Redesigning a minibinder against a Sphingopyxis witflariensis endonuclease

The starting design is a 94-residue minibinder that meets its target, an endonuclease from Sphingopyxis witflariensis, with a helix, two strands and a loop. None of these binders has been made or assayed, so all structures and binding effects are predictions.

Target sequence: MREERQPAVYMMSNRKDGVLYVGVTSDLIARAWQHRQKQHGFSARYRCDKLVWFELHGDMHSAITREKQIKAGSRAKKVALIEVENPEWRDLYPELTGG

Starting design: QPPREIITVTVDGREREFPVPRGGMLALFQLLVSMTADEARAFMKLLAARHRNIRFSERGNRAVLIITRRGLRFRVTVEEDPATGRVTRTSRPV

Co-folded model of the target and the binder:
Amino acid sequence: MREERQPAVYMMSNRKDGVLYVGVTSDLIARAWQHRQKQHGFSARYRCDKLVWFELHGDMHSAITREKQIKAGSRAKKVALIEVENPEWRDLYPELTGG
Amino acid sequence: QPPREIITVTVDGREREFPVPRGGMLALFQLLVSMTADEARAFMKLLAARHRNIRFSERGNRAVLIITRRGLRFRVTVEEDPATGRVTRTSRPV
């Protein structure tokens, strides 16, 4: 069975003003879930389990182009993307899934 | 459970019915990707007209929804490149 593709660019973090991981994926729900599952056990302060920003794309070319733009930018530019609408760096996974 | 909201879109004399998703932003985005660009623009206009938390705008080949929920805002964009006919669709928090 072919897995459904959903191109997306995203940022994960461990806390407000914390570490940032930028990625691109064809399946954001599965990818974000993997980040959340890998973070069991040790220090909560280092768990990079919050989906703090995302951008859904209709195709991988536009997602990859956007990821390159974001990765080339400064931390301040990444933080600005997050804080326009998510100043508290809330986990956005429920808004993505409707949960 | 309340009845599913259905939006009927007419493009080039053809009618298509689209149930409005009950899920989050992913379900809405996937529905929009399943449409032609003309259907998606018409659907976006109708959706915004029915929901006060949704605003629609367009300029040229670009149509945009702004959806406000639970204190968050999301932008959905449908844009057609007039040179190639390529259609891009994106959705992100704003």

The binder's strand 6 runs along target residues F54 to G58, with backbone hydrogen bonds from R89 and S91. In helix 1, M25 and L26 bond to the target backbone at E95 and L96, and F29 rests against target Q6, L56, H57 and G58. Binder R70, R73, R86 and R92 form salt bridges with target E95, E85, D59 and E55, respectively. Each mutant is built on the current lead, initially this design, and compared with it.

M25L gives stronger predicted binding. In helix 1, methionine bonds through its backbone to target E95 and L96. Leucine keeps the E95 bond and adds side-chain contact with target F54 and L56, while binder R73 and P93 gain contacts with target E85. The branched side chain may suit this hydrophobic patch in the present setting. This mutant becomes the current lead.

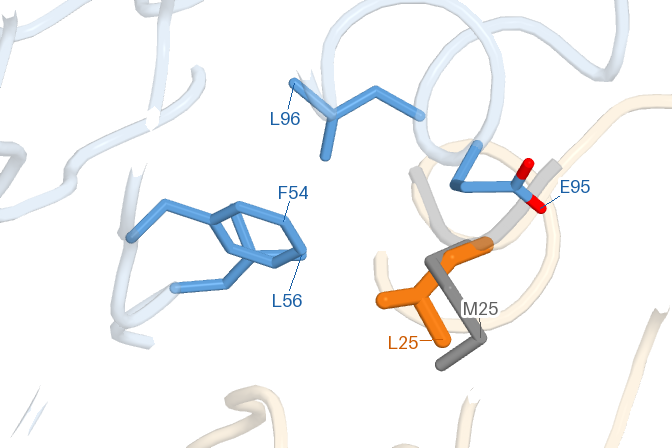
M25L beside target F54, L56, E95 and L96, with the old side chain in gray, the new one in orange and target residues in blue. The close-ups each come from a single predicted structure, whose polar contacts are dashed; the text goes by what most predictions agree on, which may be fewer bonds.

With F29Y and S91E together, predicted binding is much weaker. Both original residues lie against target L56, one from the helix and one from strand 6, and the mutant cannot be placed reliably on the target. A hydroxyl or a charge may be unwelcome on this nonpolar surface, but the two effects cannot be separated.

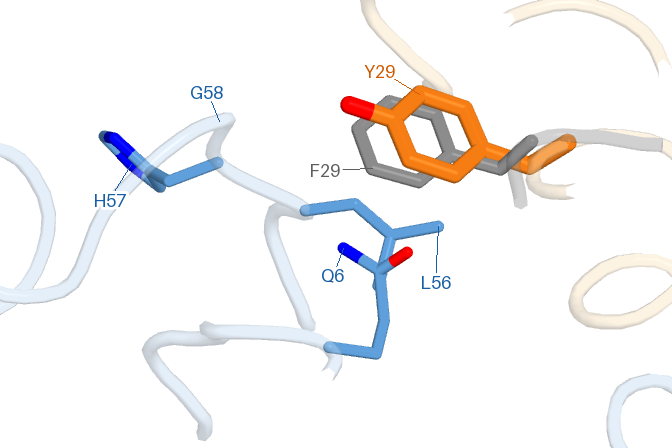
F29Y with target Q6, L56, H57 and G58.

Combining L72Y with S91F also weakens predicted binding greatly. In strand 5, tyrosine adds hydrogen bonds to target R90 and E95, where leucine only rests against E95. F91 reaches target F54 as well as L56. However, binder L25 loses both of those neighbors and its backbone bond to E95. One or both rings may be crowding the helix out of place.

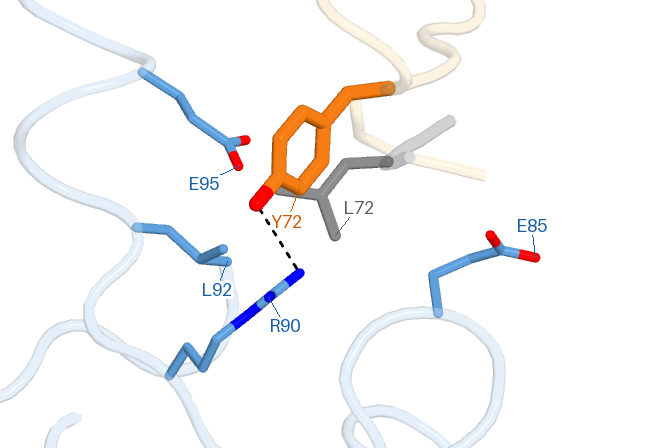
L72Y with target E85, R90, L92 and E95.

Q30D makes predicted binding weaker. Glutamine and aspartate at this helix position both only graze target R5 and Q6. An acid near an arginine might seem favorable, and the contacts do not explain the loss.

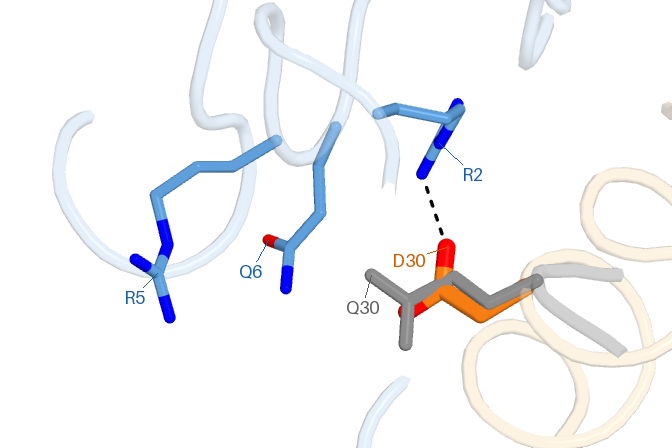
Q30D near target R2, R5 and Q6.

Predicted binding is far weaker for L26K with L72P, and the complex has no dependable modelled arrangement. In the lead, L26 sits against target Q6 and I29, and L72 against target E95. Lysine brings a charge to a partly hydrophobic site, while proline removes a backbone NH from a strand. Either could be responsible.

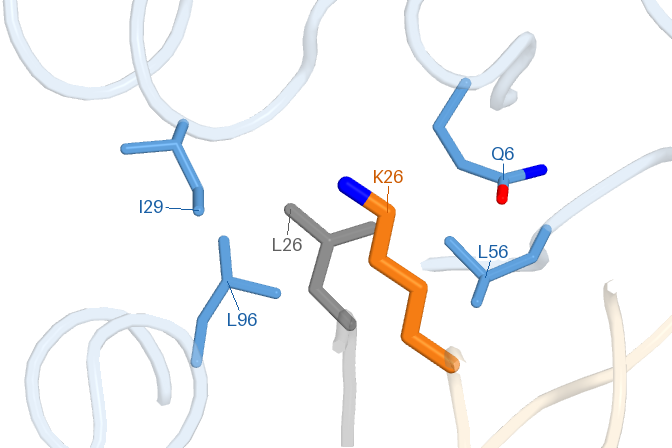
L26K with target Q6, I29, L56 and L96.

Q30S leaves predicted binding about the same, and the lead is kept. Serine just brushes target Q6. The glutamine therefore seems dispensable, and the earlier loss looks specific to aspartate, perhaps to its charge.

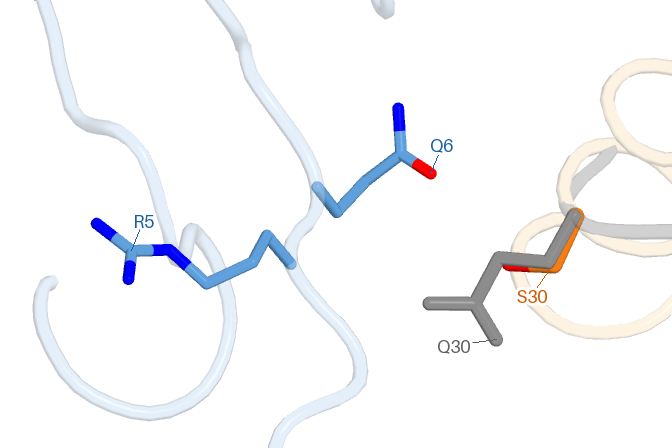
Q30S near target R5 and Q6.

For L72R, predicted binding is weaker. Arginine lies against target E95, as leucine does, but forms no salt bridge. The binder shifts, losing backbone hydrogen bonds from L25, L26 and R73 to target E95, L96 and E85, respectively. The longer, charged side chain may not fit without disturbing these anchors.

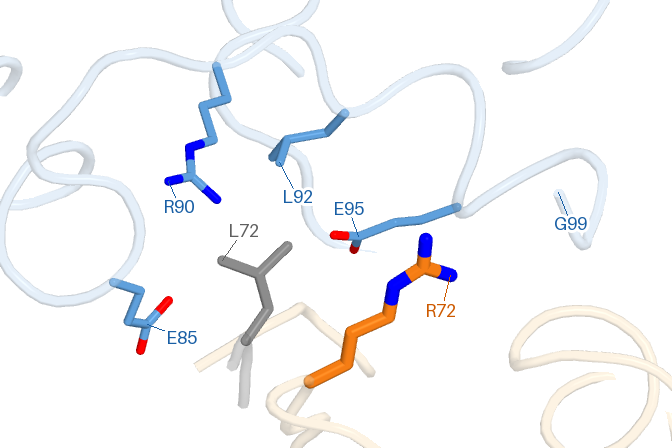
L72R among target E85, R90, L92, E95 and G99.

R73L leads to much weaker predicted binding. This strand 5 arginine holds target E85 through a salt bridge and a backbone hydrogen bond. Leucine has no lasting contact with the target, and binder L26 also loses its bond to target L96. A nonpolar side chain is probably a poor partner for the glutamate.

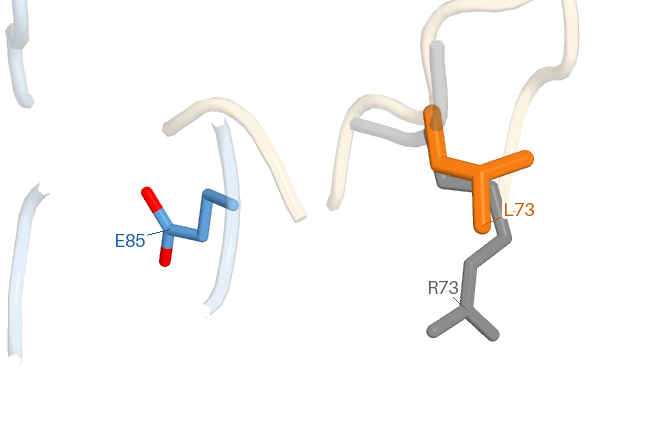
R73L beside target E85.

R89Y with V94N makes predicted binding much stronger. Tyrosine keeps the arginine's backbone bond to target G58, and asparagine at the binder's C-terminus only skims target V84 and E85, as valine does. Binder L72 loses its contact with target E95. These contacts do not account for the gain, and neither change can be credited alone. Both are carried into the current lead.

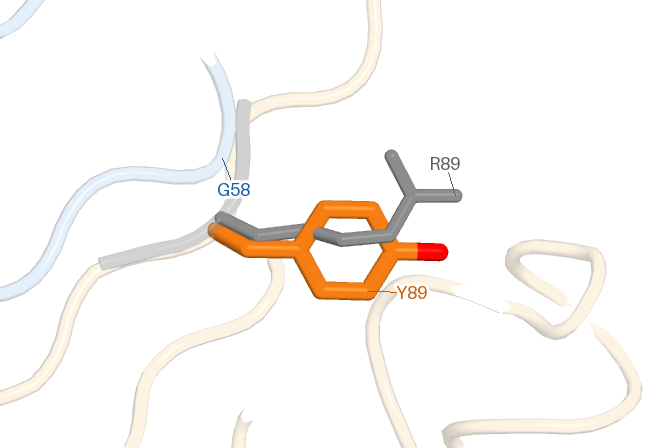
R89Y beside target G58.

Predicted binding holds roughly steady with R73N, which is not adopted. Asparagine gives up the salt bridge to target E85, but hydrogen-bonds to it through both side chain and backbone. Set beside R73L, this suggests that the position needs a hydrogen-bond donor more than a positive charge.

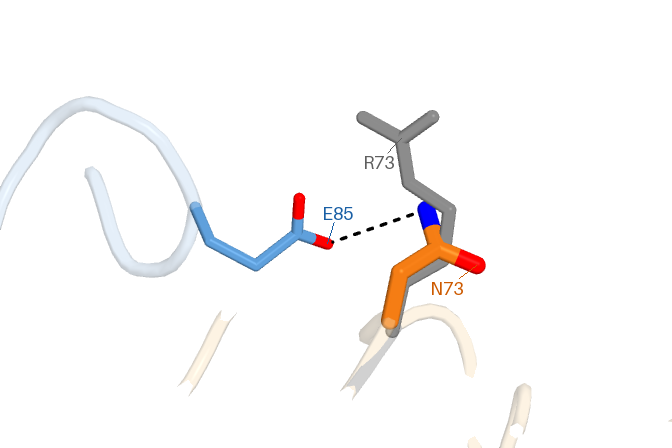
R73N beside target E85.

R70I weakens predicted binding. From its loop, the arginine forms a salt bridge with target E95, a hydrogen bond to the backbone of target G99, and another from its own backbone to target R90. Isoleucine retains only a faint touch on R90, and binder L25 loses its backbone bonds to target E95 and L96. The arginine probably helps hold the target's C-terminal stretch against the helix.

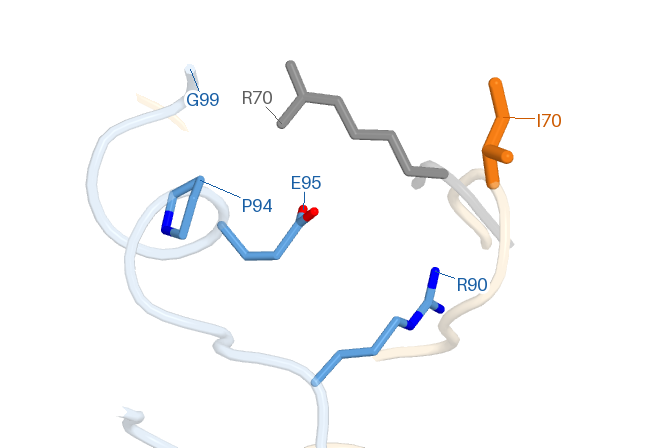
R70I with target R90, P94, E95 and G99.

With R92V, predicted binding becomes far weaker. Valine still touches target E55 from strand 6 but cannot form the arginine's salt bridge. Binder R73 and P93 also lose contacts with target E85, and R70 loses its bond to target G99. The pairing with E55 appears to be worth more than any repulsion between the arginine and nearby target R66.

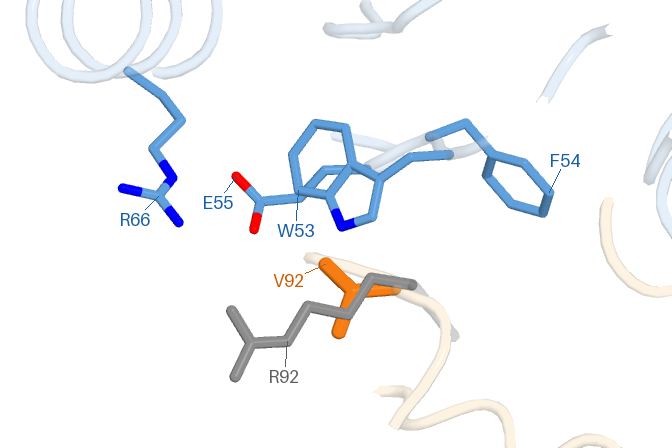
R92V with target W53, F54, E55 and R66.

Y89K makes little difference to predicted binding, so tyrosine stays. Lysine bonds through its backbone to target G58, just as tyrosine and arginine do. The earlier gain thus seems not to require an aromatic ring. It could come from V94N or from removing the arginine, but neither is tested alone.

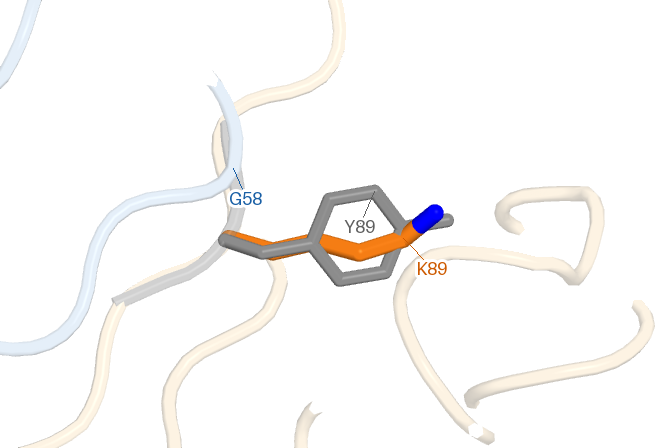
Y89K beside target G58.

R73I paired with P93A gives much weaker predicted binding. Isoleucine loses the polar bonds to target E85 and hardly reaches it. At the end of strand 6, alanine keeps the proline's contact with E85 but not those with target W53 and F54. The result resembles R73L, although the smaller side chain at 93 may also contribute.

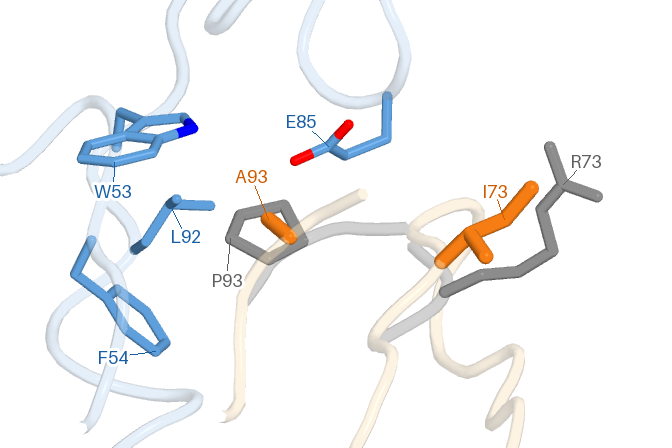
R73I and P93A with target W53, F54, E85 and L92.

Predicted binding is stronger with S91L. Leucine preserves the serine's backbone bond and contact with target L56, and extends to target F54. Binder L25 and P93 give up their contacts with F54, and L25 now leans on target E95. A medium-sized nonpolar side chain seems to cover this patch well, without the charge of glutamate or the bulk of phenylalanine, though those appear only in double mutants. The change joins the current lead.

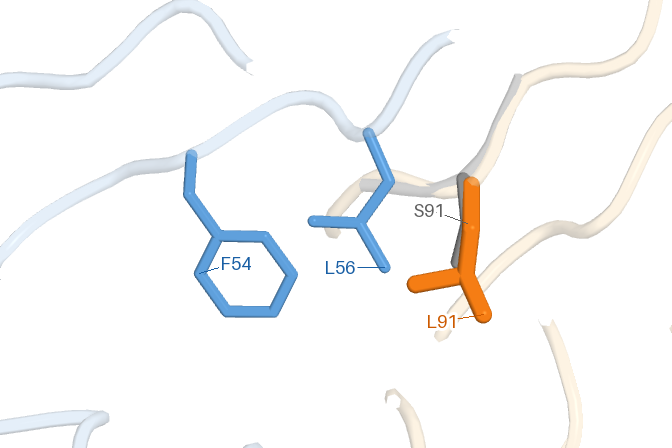
S91L against target F54 and L56.

G71E has no appreciable effect on predicted binding and is not kept. Glycine and glutamate at this loop position both come only marginally into contact with target E85. The new acid forms no salt bridge with target R90.

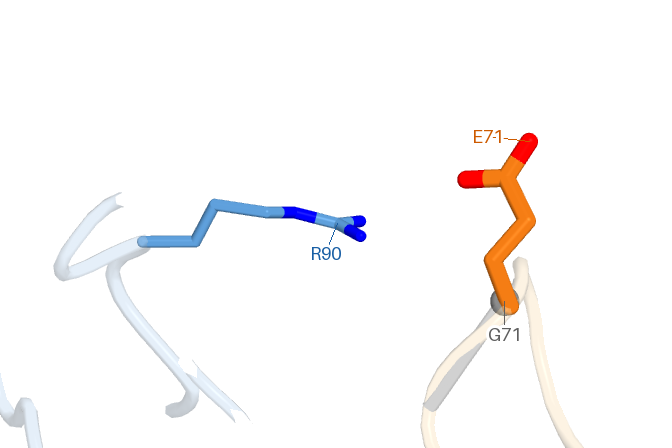
G71E near target R90.

Under F29D, predicted binding is much weaker. The phenylalanine ring spans target L56, H57 and G58, whereas aspartate reaches only L56. Binder G24 also loses a backbone bond to target T97. The likely cost is replacing broad nonpolar cover with a small charged group beside a leucine.

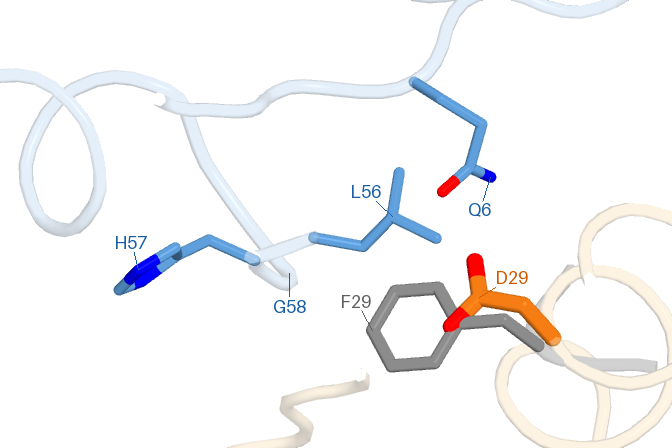
F29D with target Q6, L56, H57 and G58.

F74Y leaves predicted binding essentially unchanged, and phenylalanine remains. Either ring lies against target F54 and E95 from strand 5, and the hydroxyl adds no hydrogen bond to the target. Small gains and losses elsewhere, including the loss of binder G24's bond to target T97, appear to balance.

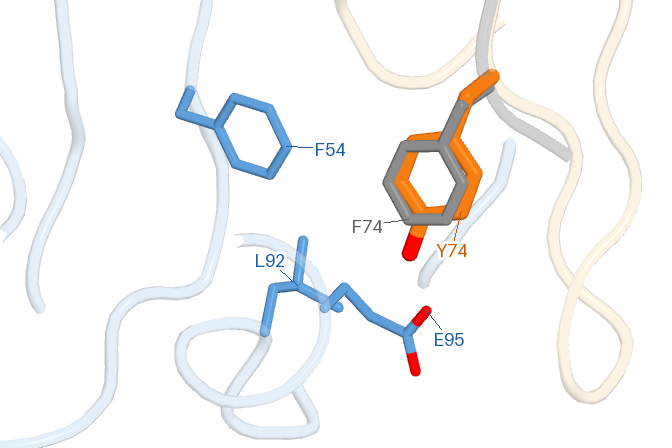
F74Y with target F54, L92 and E95.

L25M, which restores the starting residue, gives about the same predicted binding, so leucine stays. Methionine keeps the backbone bonds to target E95 and L96, and binder L72 takes up contact with E95 as position 25 loses it. Leucine's early advantage may have faded because binder L91 now covers target F54.

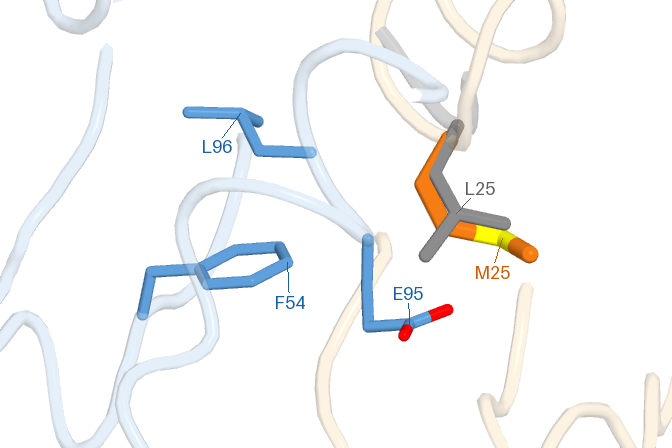
L25M with target F54, E95 and L96.

The best design overall is the lead reached with S91L, carrying M25L, R89Y, S91L and V94N. Its predicted binding is much stronger than that of the starting design, and its interface is modelled with confidence.

Final design: QPPREIITVTVDGREREFPVPRGGLLALFQLLVSMTADEARAFMKLLAARHRNIRFSERGNRAVLIITRRGLRFRVTVEEDPATGRVTYTLRPN

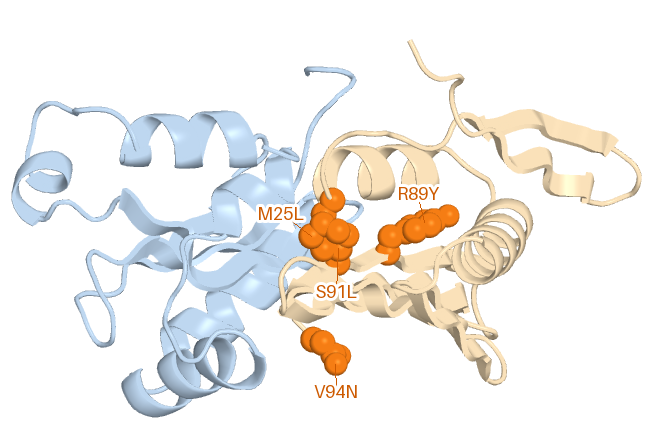
The final complex, with the target in pale blue, the binder in pale orange and side chains that differ from the start as orange spheres.

Against this target, the predictions favor a binder that keeps backbone hydrogen bonds to L56 and G58 and to the stretch from E95 to T97, while covering F54 and L56 with nonpolar side chains. On the binder, that means leucine at 91, phenylalanine at 29, leucine or methionine at 25, and phenylalanine or tyrosine at 74. L26 and P93 are best retained, though they are varied only in double mutants.

Around this center, the target's glutamates call for polar partners: binder R70 for E95, binder R92 for E55, and arginine or asparagine at 73 for E85. Tyrosine or lysine serves at 89 alongside N94, and position 71 tolerates glutamate. The predictions disfavor nonpolar replacements at 70, 73 and 92, aspartate at 29 or 30, and arginine at 72. They also argue against changes that add local contacts while costing the helix its backbone bonds to the target.